Designing a nanobody against a HEAT repeat-containing protein from Myroides guanonis

Target, the Myroides guanonis HEAT repeat-containing protein: MLLRWAIGNTIYITITEDDVEQILHIIQDKENGMSRQMFVAALGKTTSGKAEDVLIKLLDDDEVVVQALEALCRMKSKKSIEKILTLINHPKALVKKEAQKVLKKLS

Starting nanobody (VHH), numbered sequentially along the chain: DVQLVESGGGVVQPGGSLRLSCVASGYTFSTYIHGWYRQAPGKEREKVAHIVNDDLTLYADSAKGRFTISRDESKNTVYLQMNSLRPEDTAAYYCRALRSYPIIDYWGQGTLVTVSS

Predicted complex (target, then binder):
């Protein structure tokens, strides 16, 4: 399934808790690549503990790590703090910057 | 001059079926997502289904397995096939068209669905 960025934006706008299961299937399919990014970000607008757990795992996925950080921040996920700490010296500058920012907001 | 015109509502018995249609005009159909929302008396409007593109449809839990959203781009029409209808499906049903750059959000006038013995 190949998804366009503009479509991902409309998902971000309209996501509800009922959408979580389908979106989790999309973002865990690595064949969808970077097109998953706005779907990952949209999960931050939900209150699902299952989504929180998947987002924490996605911090290891370089294609979506920035969006996973943003989503966990929006969720105010205290559970993610330990994993985010492993990213504050990440070799990619954008990931490092986002991890440091999110850690400050969660702390 | 954007218009979304719903039709196909009516009165049916529990277990029955209806197909709603929403004919769109005045915008480029393929650049919008489309959806169906409903509002029962005394309740807030709720999402029933979205069709995001040809490959992605999303449903509220109350609609999964019973309702199917589809579209025919050549007719600028969005459909909602509603099967196994229940009294709790009684509501006004609204068509929505949405895009994000810029954010543009259109609604139809609604079509009434009544499910009763």
């Amino acid at each position: 399934m190949l998804l366009r960025w503009a479509i991902g934006n409309t998902i971000y706008i309209t996501i509800t808790e009922d959408d979580v299961e389908q979106i989790l299937h999309i973002i865990q399919d690595k064949e969808n690549g970077m097109s998953r990014q706005m779907f990952v970000a949209a999960l931050g607008k939900t209150t699902s503990g299952k989504a929180e757990d998947v987002l924490i795992k996605l911090l290891d996925d370089d294609e979506v790590v920035v969006q996973a950080l943003e989503a966990l921040c929006r969720m105010k996920s205290k559970k993610s703090i330990e994993k985010i700490l492993t990213l504050i010296n990440h070799p990619k500058a954008l990931v490092k910057k986002e991890a440091q920012k999110v850690l400050k907001k969660l702390s | 001059d954007v218009q979304l015109v719903e039709s196909g509502g009516g009165v049916v018995q529990p277990g029955g079926s209806l197909r709603l249609s929403c004919v769109a005009s005045g915008y480029t159909f393929s650049t919008y997502i489309h959806g169906w929302y409903r509002q029962a008396p005394g309740k807030e409007r709720e999402k029933v289904a979205h069709i995001v593109n040809d490959d992605l449809t999303l449903y509220a839990d109350s609609a999964k397995g019973r309702f199917t959203i589809s579209r025919d781009e050549s007719k600028n029409t969005v459909y909602l096939q509603m099967n196994s209808l229940r009294p709790e499906d009684t509501a006004a049903y609204y068509c929505r068209a949405l895009r994000s750059y810029p954010i543009i959000d259109y609604w139809g006038q609604g079509t009434l669905v009544t499910v009763s013995s």

The structures and the direction of every change in binding were computed predictions, and none was checked by experiment.

The first variant carried L58S in the binder's CDR2, where the leucine rested against target Q22. It underperformed the starting design in silico. No reliable bound arrangement emerged, so the serine's contacts were unknown. A small polar side chain probably could not supply the packing that leucine had provided.

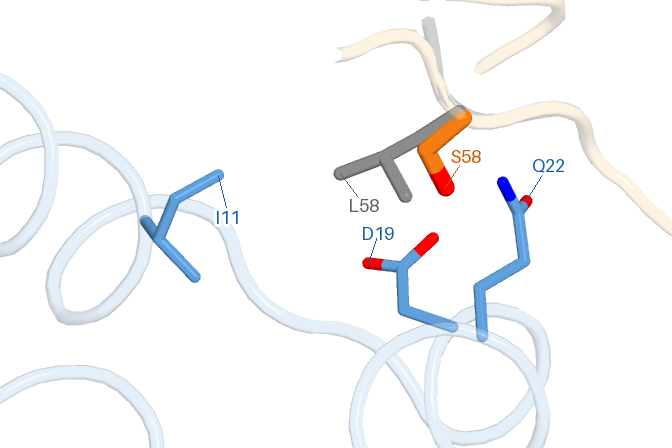
L58S overlaid on the earlier design's pose, with the old side chain in gray, the new one in orange and target I11, D19 and Q22 in blue. Throughout, dashed lines are the polar contacts of just the one model drawn; the text follows the consensus of the predictions, so the two can differ.

Also in CDR2, L56E replaced a leucine that lay against target I26 and F39. In silico this variant underperformed, and the starting design remained the running best. The glutamate could not be placed with confidence, but a charge beside these nonpolar residues would probably give up water without gaining a partner.

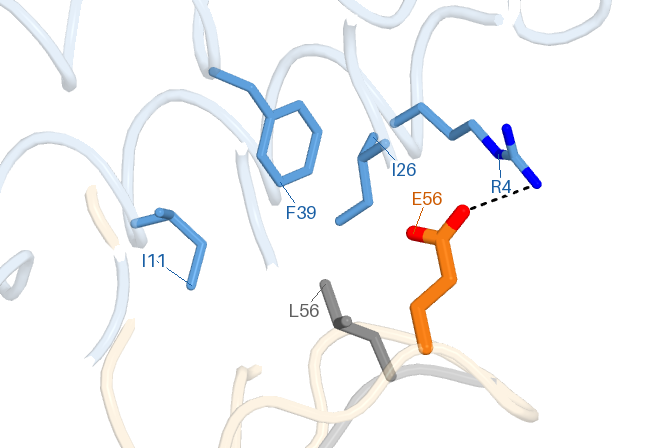
Binder L56E with target R4, I11, I26 and F39.

L58F exchanged the leucine next to target Q22 for an aromatic residue. The variant far outperformed the starting design in silico and became the running best. Binder F58 kept the contact with target Q22 and also reached I11, D19 and I23, while binder L56 lost its contact with target F39. The broad ring appeared to fill space between two target helices that leucine had left open.

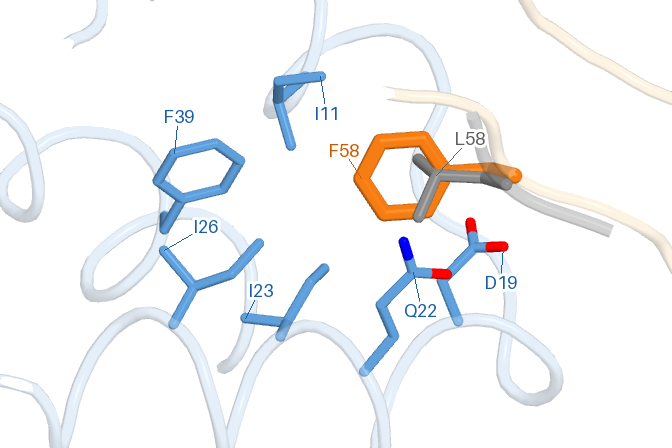
Binder L58F with target I11, D19, Q22, I23, I26 and F39.

Y59F in CDR2 came together with R99N in CDR3. The tyrosine had only grazed target D18 and D19, and the arginine had only grazed target T10. The pair outperformed the running best in silico, and both replacements were carried forward. The new residues made the same marginal contacts as the old ones, so the contacts did not explain the gain, and neither replacement could be credited alone.

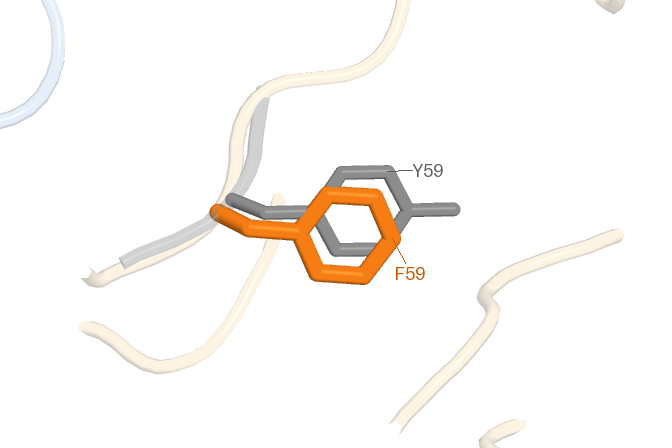
Binder Y59F, with no target residue near enough to be drawn.

The next variant combined T57A with L98F. Binder T57 hydrogen-bonded through its backbone to target Q22, and L98 in CDR3 sat against target T10 and I13. This variant underperformed in silico by a wide margin and was dropped. It gave no dependable model of the complex. Alanine can still make a backbone hydrogen bond, so crowding by the ring at 98 was a plausible cause, though the two replacements were not separated.

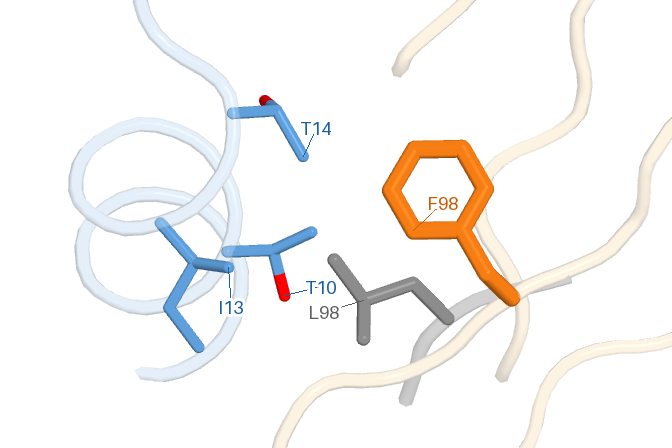
Binder L98F with target T10, I13 and T14.

R96I changed a CDR3 arginine that lay at the very edge of contact with target I13 and T14. It fell well short, underperforming the running best in silico. The binding mode was left uncertain, and the arginine's faint contacts did not account for so large a loss. A branched, nonpolar residue may have disturbed the base of the loop.

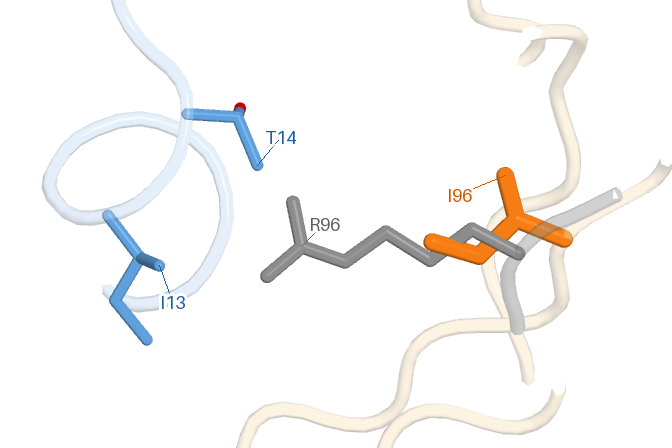
Binder R96I with target I13 and T14.

T57M was paired with F59Y, altering the threonine whose backbone bonded to target Q22 and the phenylalanine that skimmed target D18 and D19. The variant roughly matched the running best in silico and was not adopted. Binder M57 kept the hydrogen bond, and Y59 stayed peripheral. A bond made by the main chain would be expected to tolerate some variety in the side chain.

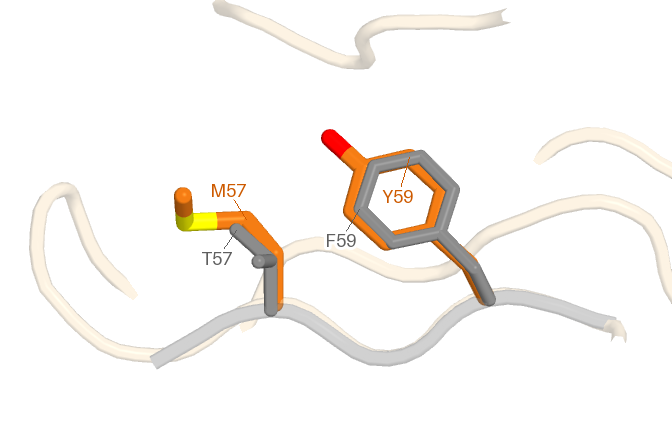
Binder T57M and F59Y, with no target residue close enough to show.

F58Q and L98T put polar residues in place of the ring lying against target I11, D19, Q22 and I23 and the leucine against target T10 and I13. Together they heavily underperformed the running best in silico. Their contacts could not be assigned reliably. The likely cost was the removal of nonpolar surface from CDR2 and CDR3 at once.

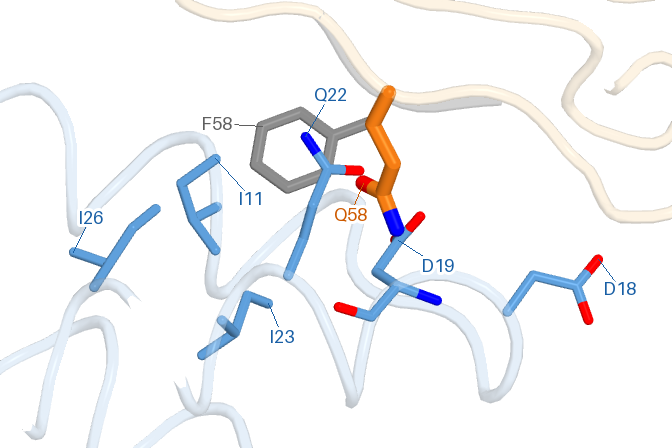
Binder F58Q overlaid on the earlier design's pose, with target I11, D18, D19, Q22, I23 and I26.

F58T with L98N replaced the same ring beside target I11 and I23 and the same leucine beside target T10 and I13. In silico the variant underperformed by a large margin, leaving the running best unchanged. Again no trustworthy complex was obtained. Threonine was probably too short to stand in for the ring, and asparagine too polar for the leucine's site, but their shares of the loss were unknown.

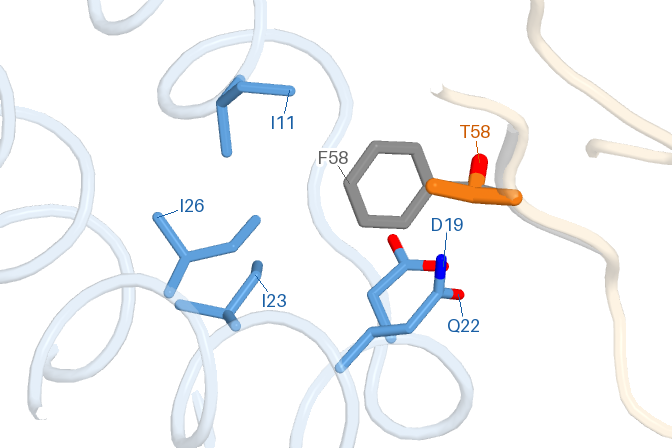
Binder F58T overlaid on the earlier design's pose, with target I11, D19, Q22, I23 and I26.

I33Y in CDR1 was combined with H50Q in CDR2. The isoleucine had touched target T10, and the histidine had leaned on target T14. This combination outperformed the running best in silico and took its place. Binder Y33 spread across target A6, I7 and T10, while Q50 stayed against target T14 and added a hydrogen bond to it. Target T10 also gained a contact with binder S100 and lost one with binder L98. Wider coverage of the helix and the new hydrogen bond could each have helped.

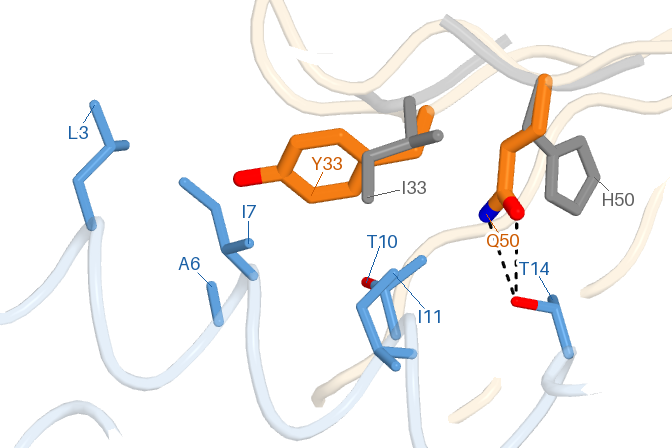
Binder I33Y and H50Q with target L3, A6, I7, T10, I11 and T14.

Y33I and F58L restored two starting residues, removing the tyrosine over target A6, I7 and T10 and the phenylalanine against target I11, D19, Q22 and I23. The result strongly underperformed the running best in silico. Binder I33 reached only target T10, and L58 only D19 and Q22. Binder L56 and L98 picked up contacts with target I26 and T10, respectively, but these apparently could not make up for the two rings.

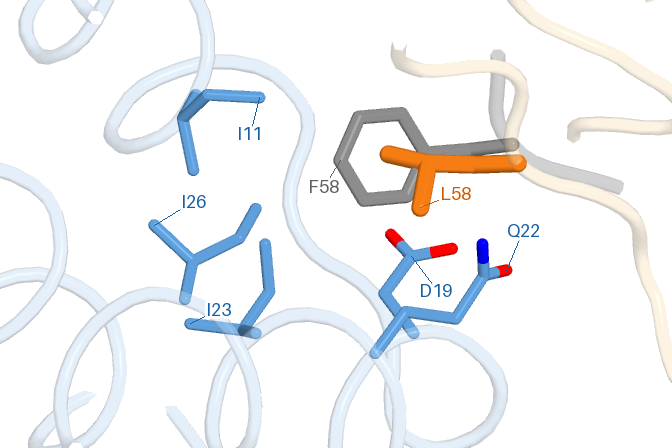
Binder F58L with target I11, D19, Q22, I23 and I26.

Another variant joined F58L to Q50H, changing the ring between the target helices and the glutamine bonded to target T14. It underperformed the running best in silico, again by a long way. Binder H50 touched T14 without the hydrogen bond, and L58 missed target I11 and I23, although binder L56 gained target I26. Keeping Y33 in the binder did not seem enough to offset these losses.

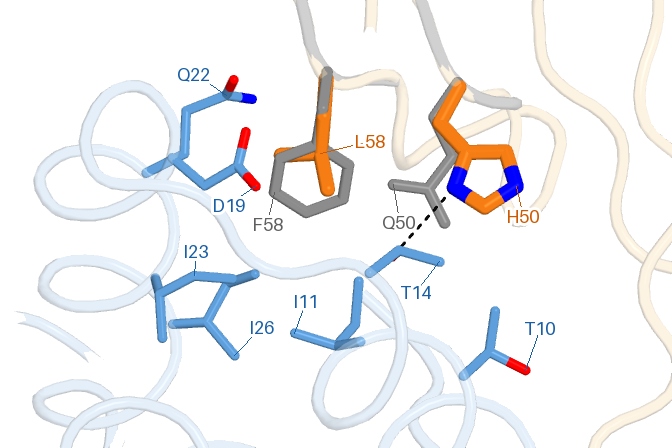
Binder F58L and Q50H with target T10, I11, T14, D19, Q22, I23 and I26.

N53H and R96N altered two residues on the fringe of the interface, an asparagine that brushed target I7 and an arginine that brushed target I13 and T14. Performance in silico was about level, and the running best was retained. Binder H53 grazed target M1, N96 made no lasting contact, and L56 settled against target I26. The arginine thus appeared dispensable in this setting, suggesting that the earlier loss with R96I had more to do with introducing isoleucine.

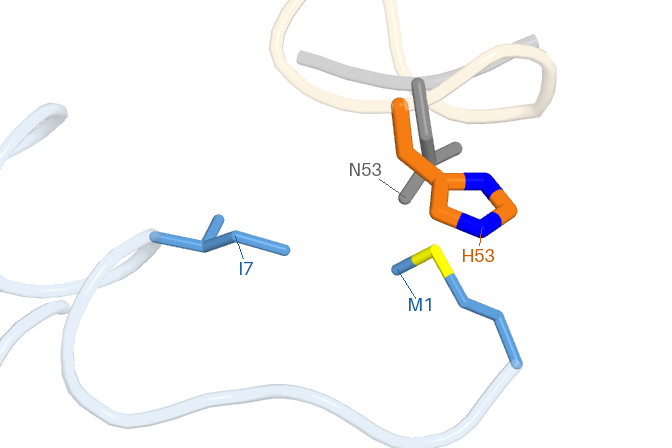
Binder N53H with target M1 and I7.

F58I, on its own, replaced the ring that contacted target I11, D19, Q22 and I23. The variant greatly underperformed the running best in silico. The isoleucine retained only target D19. Hydrophobicity alone therefore seemed insufficient at binder position 58, where the reach and flat shape of phenylalanine probably mattered.

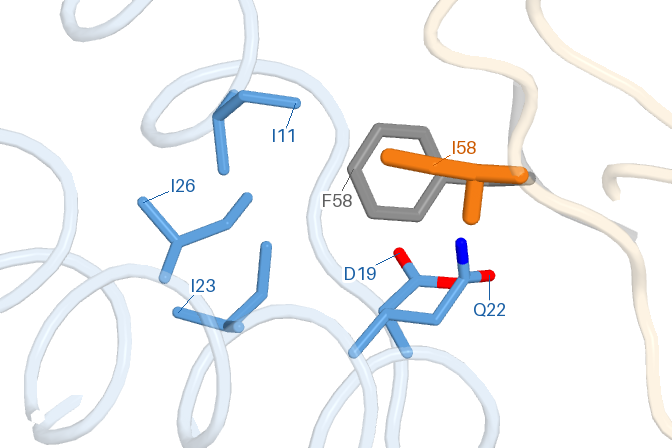
Binder F58I with target I11, D19, Q22, I23 and I26.

Y33V and Q50H changed the tyrosine covering target A6, I7 and T10 and the glutamine hydrogen-bonded to target T14. In silico the pair underperformed the running best. Binder V33 touched only T10, and H50 lay against T14 with no hydrogen bond. Binder S100 traded its packing against target N9 and T10 for a contact with A6 and a backbone hydrogen bond to N9. That rearrangement presumably did not repay what positions 33 and 50 had given up.

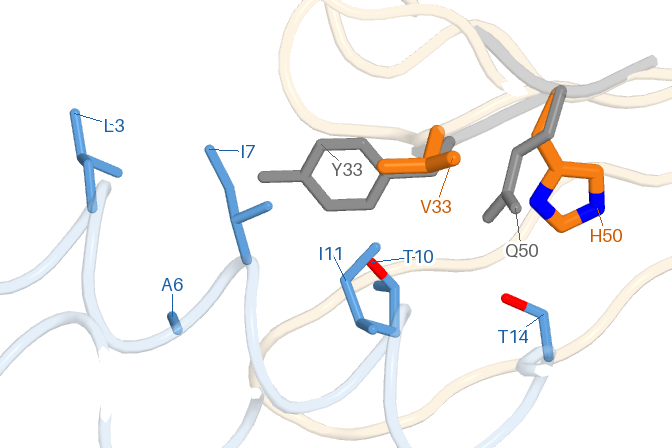
Binder Y33V and Q50H with target L3, A6, I7, T10, I11 and T14.

N53F was tried with L98M. The asparagine had scarcely reached target I7, while the leucine rested on target I13. This variant underperformed the running best in silico by a wide margin. Yet binder F53 now lay against target M1 and I7, and M98 against T10, I13 and T14. Binder S100 lost its packing against target N9 and T10, so a disturbance of CDR3 may have outweighed the added contacts, though neither replacement could be singled out.

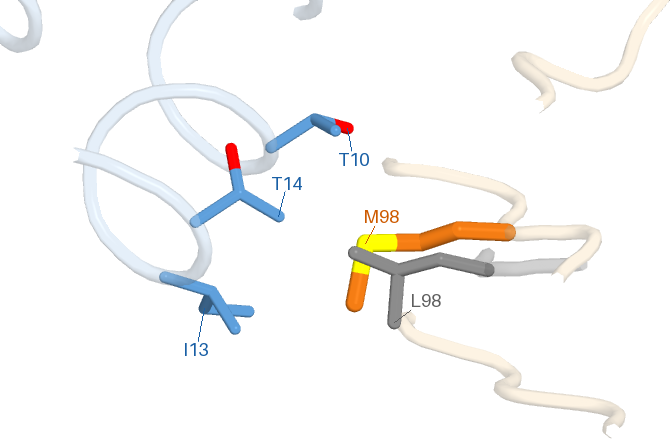
Binder L98M with target T10, I13 and T14.

L56T and F59Y came next. In the running best, the leucine only lightly touched target I7, Q22 and I26, and the phenylalanine just reached target D18. The variant sharply underperformed in silico and was set aside. Binder T56 grazed only Q22, and Y59 grazed D18 and D19. Binder D54 gained target I7, but binder F58 lost target I23 and binder S100 lost target T10. Since F59Y had been tolerated alongside T57M, L56T was the likelier cause, perhaps through a change in how CDR2 was seated.

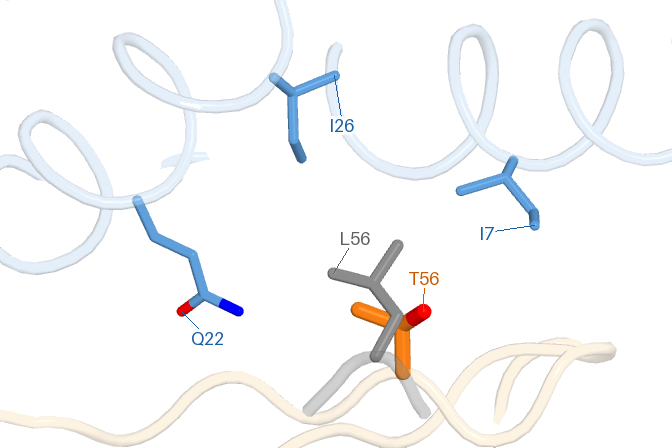
Binder L56T with target I7, Q22 and I26.

L98Y alone replaced the CDR3 leucine that sat on target I13. In silico it far underperformed the running best. The tyrosine contacted target T10 instead of I13, and binder Y33 lost its contact with target I7. The ring was probably too bulky for the leucine's place, a reading consistent with the earlier variant containing L98F.

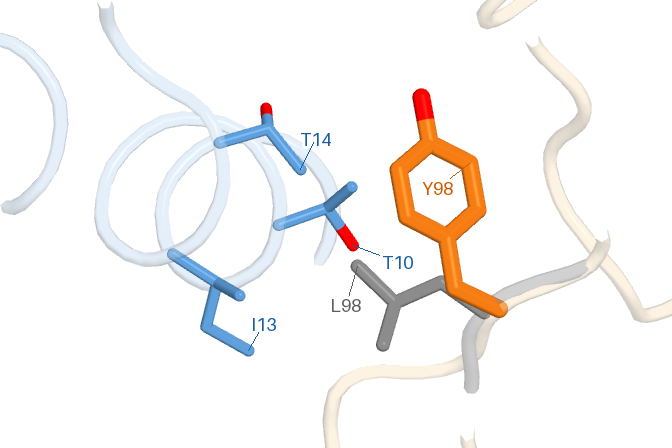
Binder L98Y with target T10, I13 and T14.

Y33P with F58L removed the ring over target A6, I7 and T10 and the ring against target I11, D19, Q22 and I23. The variant underperformed the running best severely in silico. Binder P33 kept only T10, and L58 only D19 and Q22. Binder L56 and L98 gained target I26 and T10, respectively, while binder S100 and I103 lost target T10 and I13. Reduced aromatic packing was the likely reason, and proline may also have strained the CDR1 backbone.

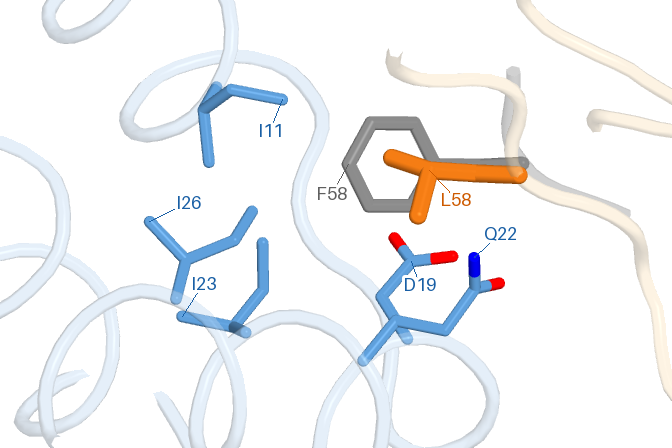
Binder F58L with target I11, D19, Q22, I23 and I26.

The best design overall carried I33Y, H50Q, L58F, Y59F and R99N. It far outperformed the starting nanobody in silico, and its interface was predicted with confidence.

Final sequence: DVQLVESGGGVVQPGGSLRLSCVASGYTFSTYYHGWYRQAPGKEREKVAQIVNDDLTFFADSAKGRFTISRDESKNTVYLQMNSLRPEDTAAYYCRALNSYPIIDYWGQGTLVTVSS

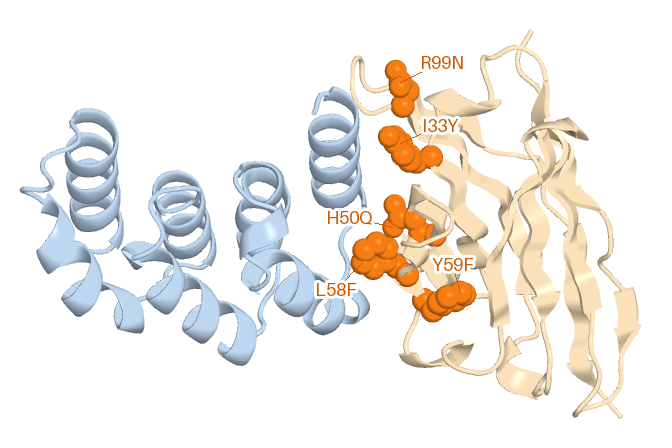
The whole final complex, with the target in pale blue, the binder in pale orange and the side chains that differ from the start as orange spheres.

Against this target, the predictions most clearly favored phenylalanine at binder position 58, spanning target I11, D19, Q22 and I23. They also favored tyrosine at 33, lying across target A6, I7 and T10, together with glutamine at 50, hydrogen-bonded to target T14. Binder position 98 was best served by a medium-sized aliphatic residue, leucine, against target I13. Binder F59 and N99 were favored as a pair, for no evident structural reason.

Other binder residues supported the modelled interface. V52 rested on target I7 and I103 on target I13, the T57 backbone bonded to target Q22, and S100 bonded to the backbone of target A6 while touching N9 and T10. In the framework, K47 formed a salt bridge with target D19 and contacted T14 and T16, and binder D61 and K64 hydrogen-bonded to target D18, despite the like charges of the two aspartates. Of these supporting positions only 57 was varied, so the preferences of the rest remained unknown.

The predictions argued against smaller or polar residues at binder position 58, glutamate and probably threonine in place of L56, isoleucine at 96 and an aromatic ring at 98. They favored added bulk where it extended the packing across the target helices, as at 58 and probably 33, while leaving binder L98 and S100 seated against the target.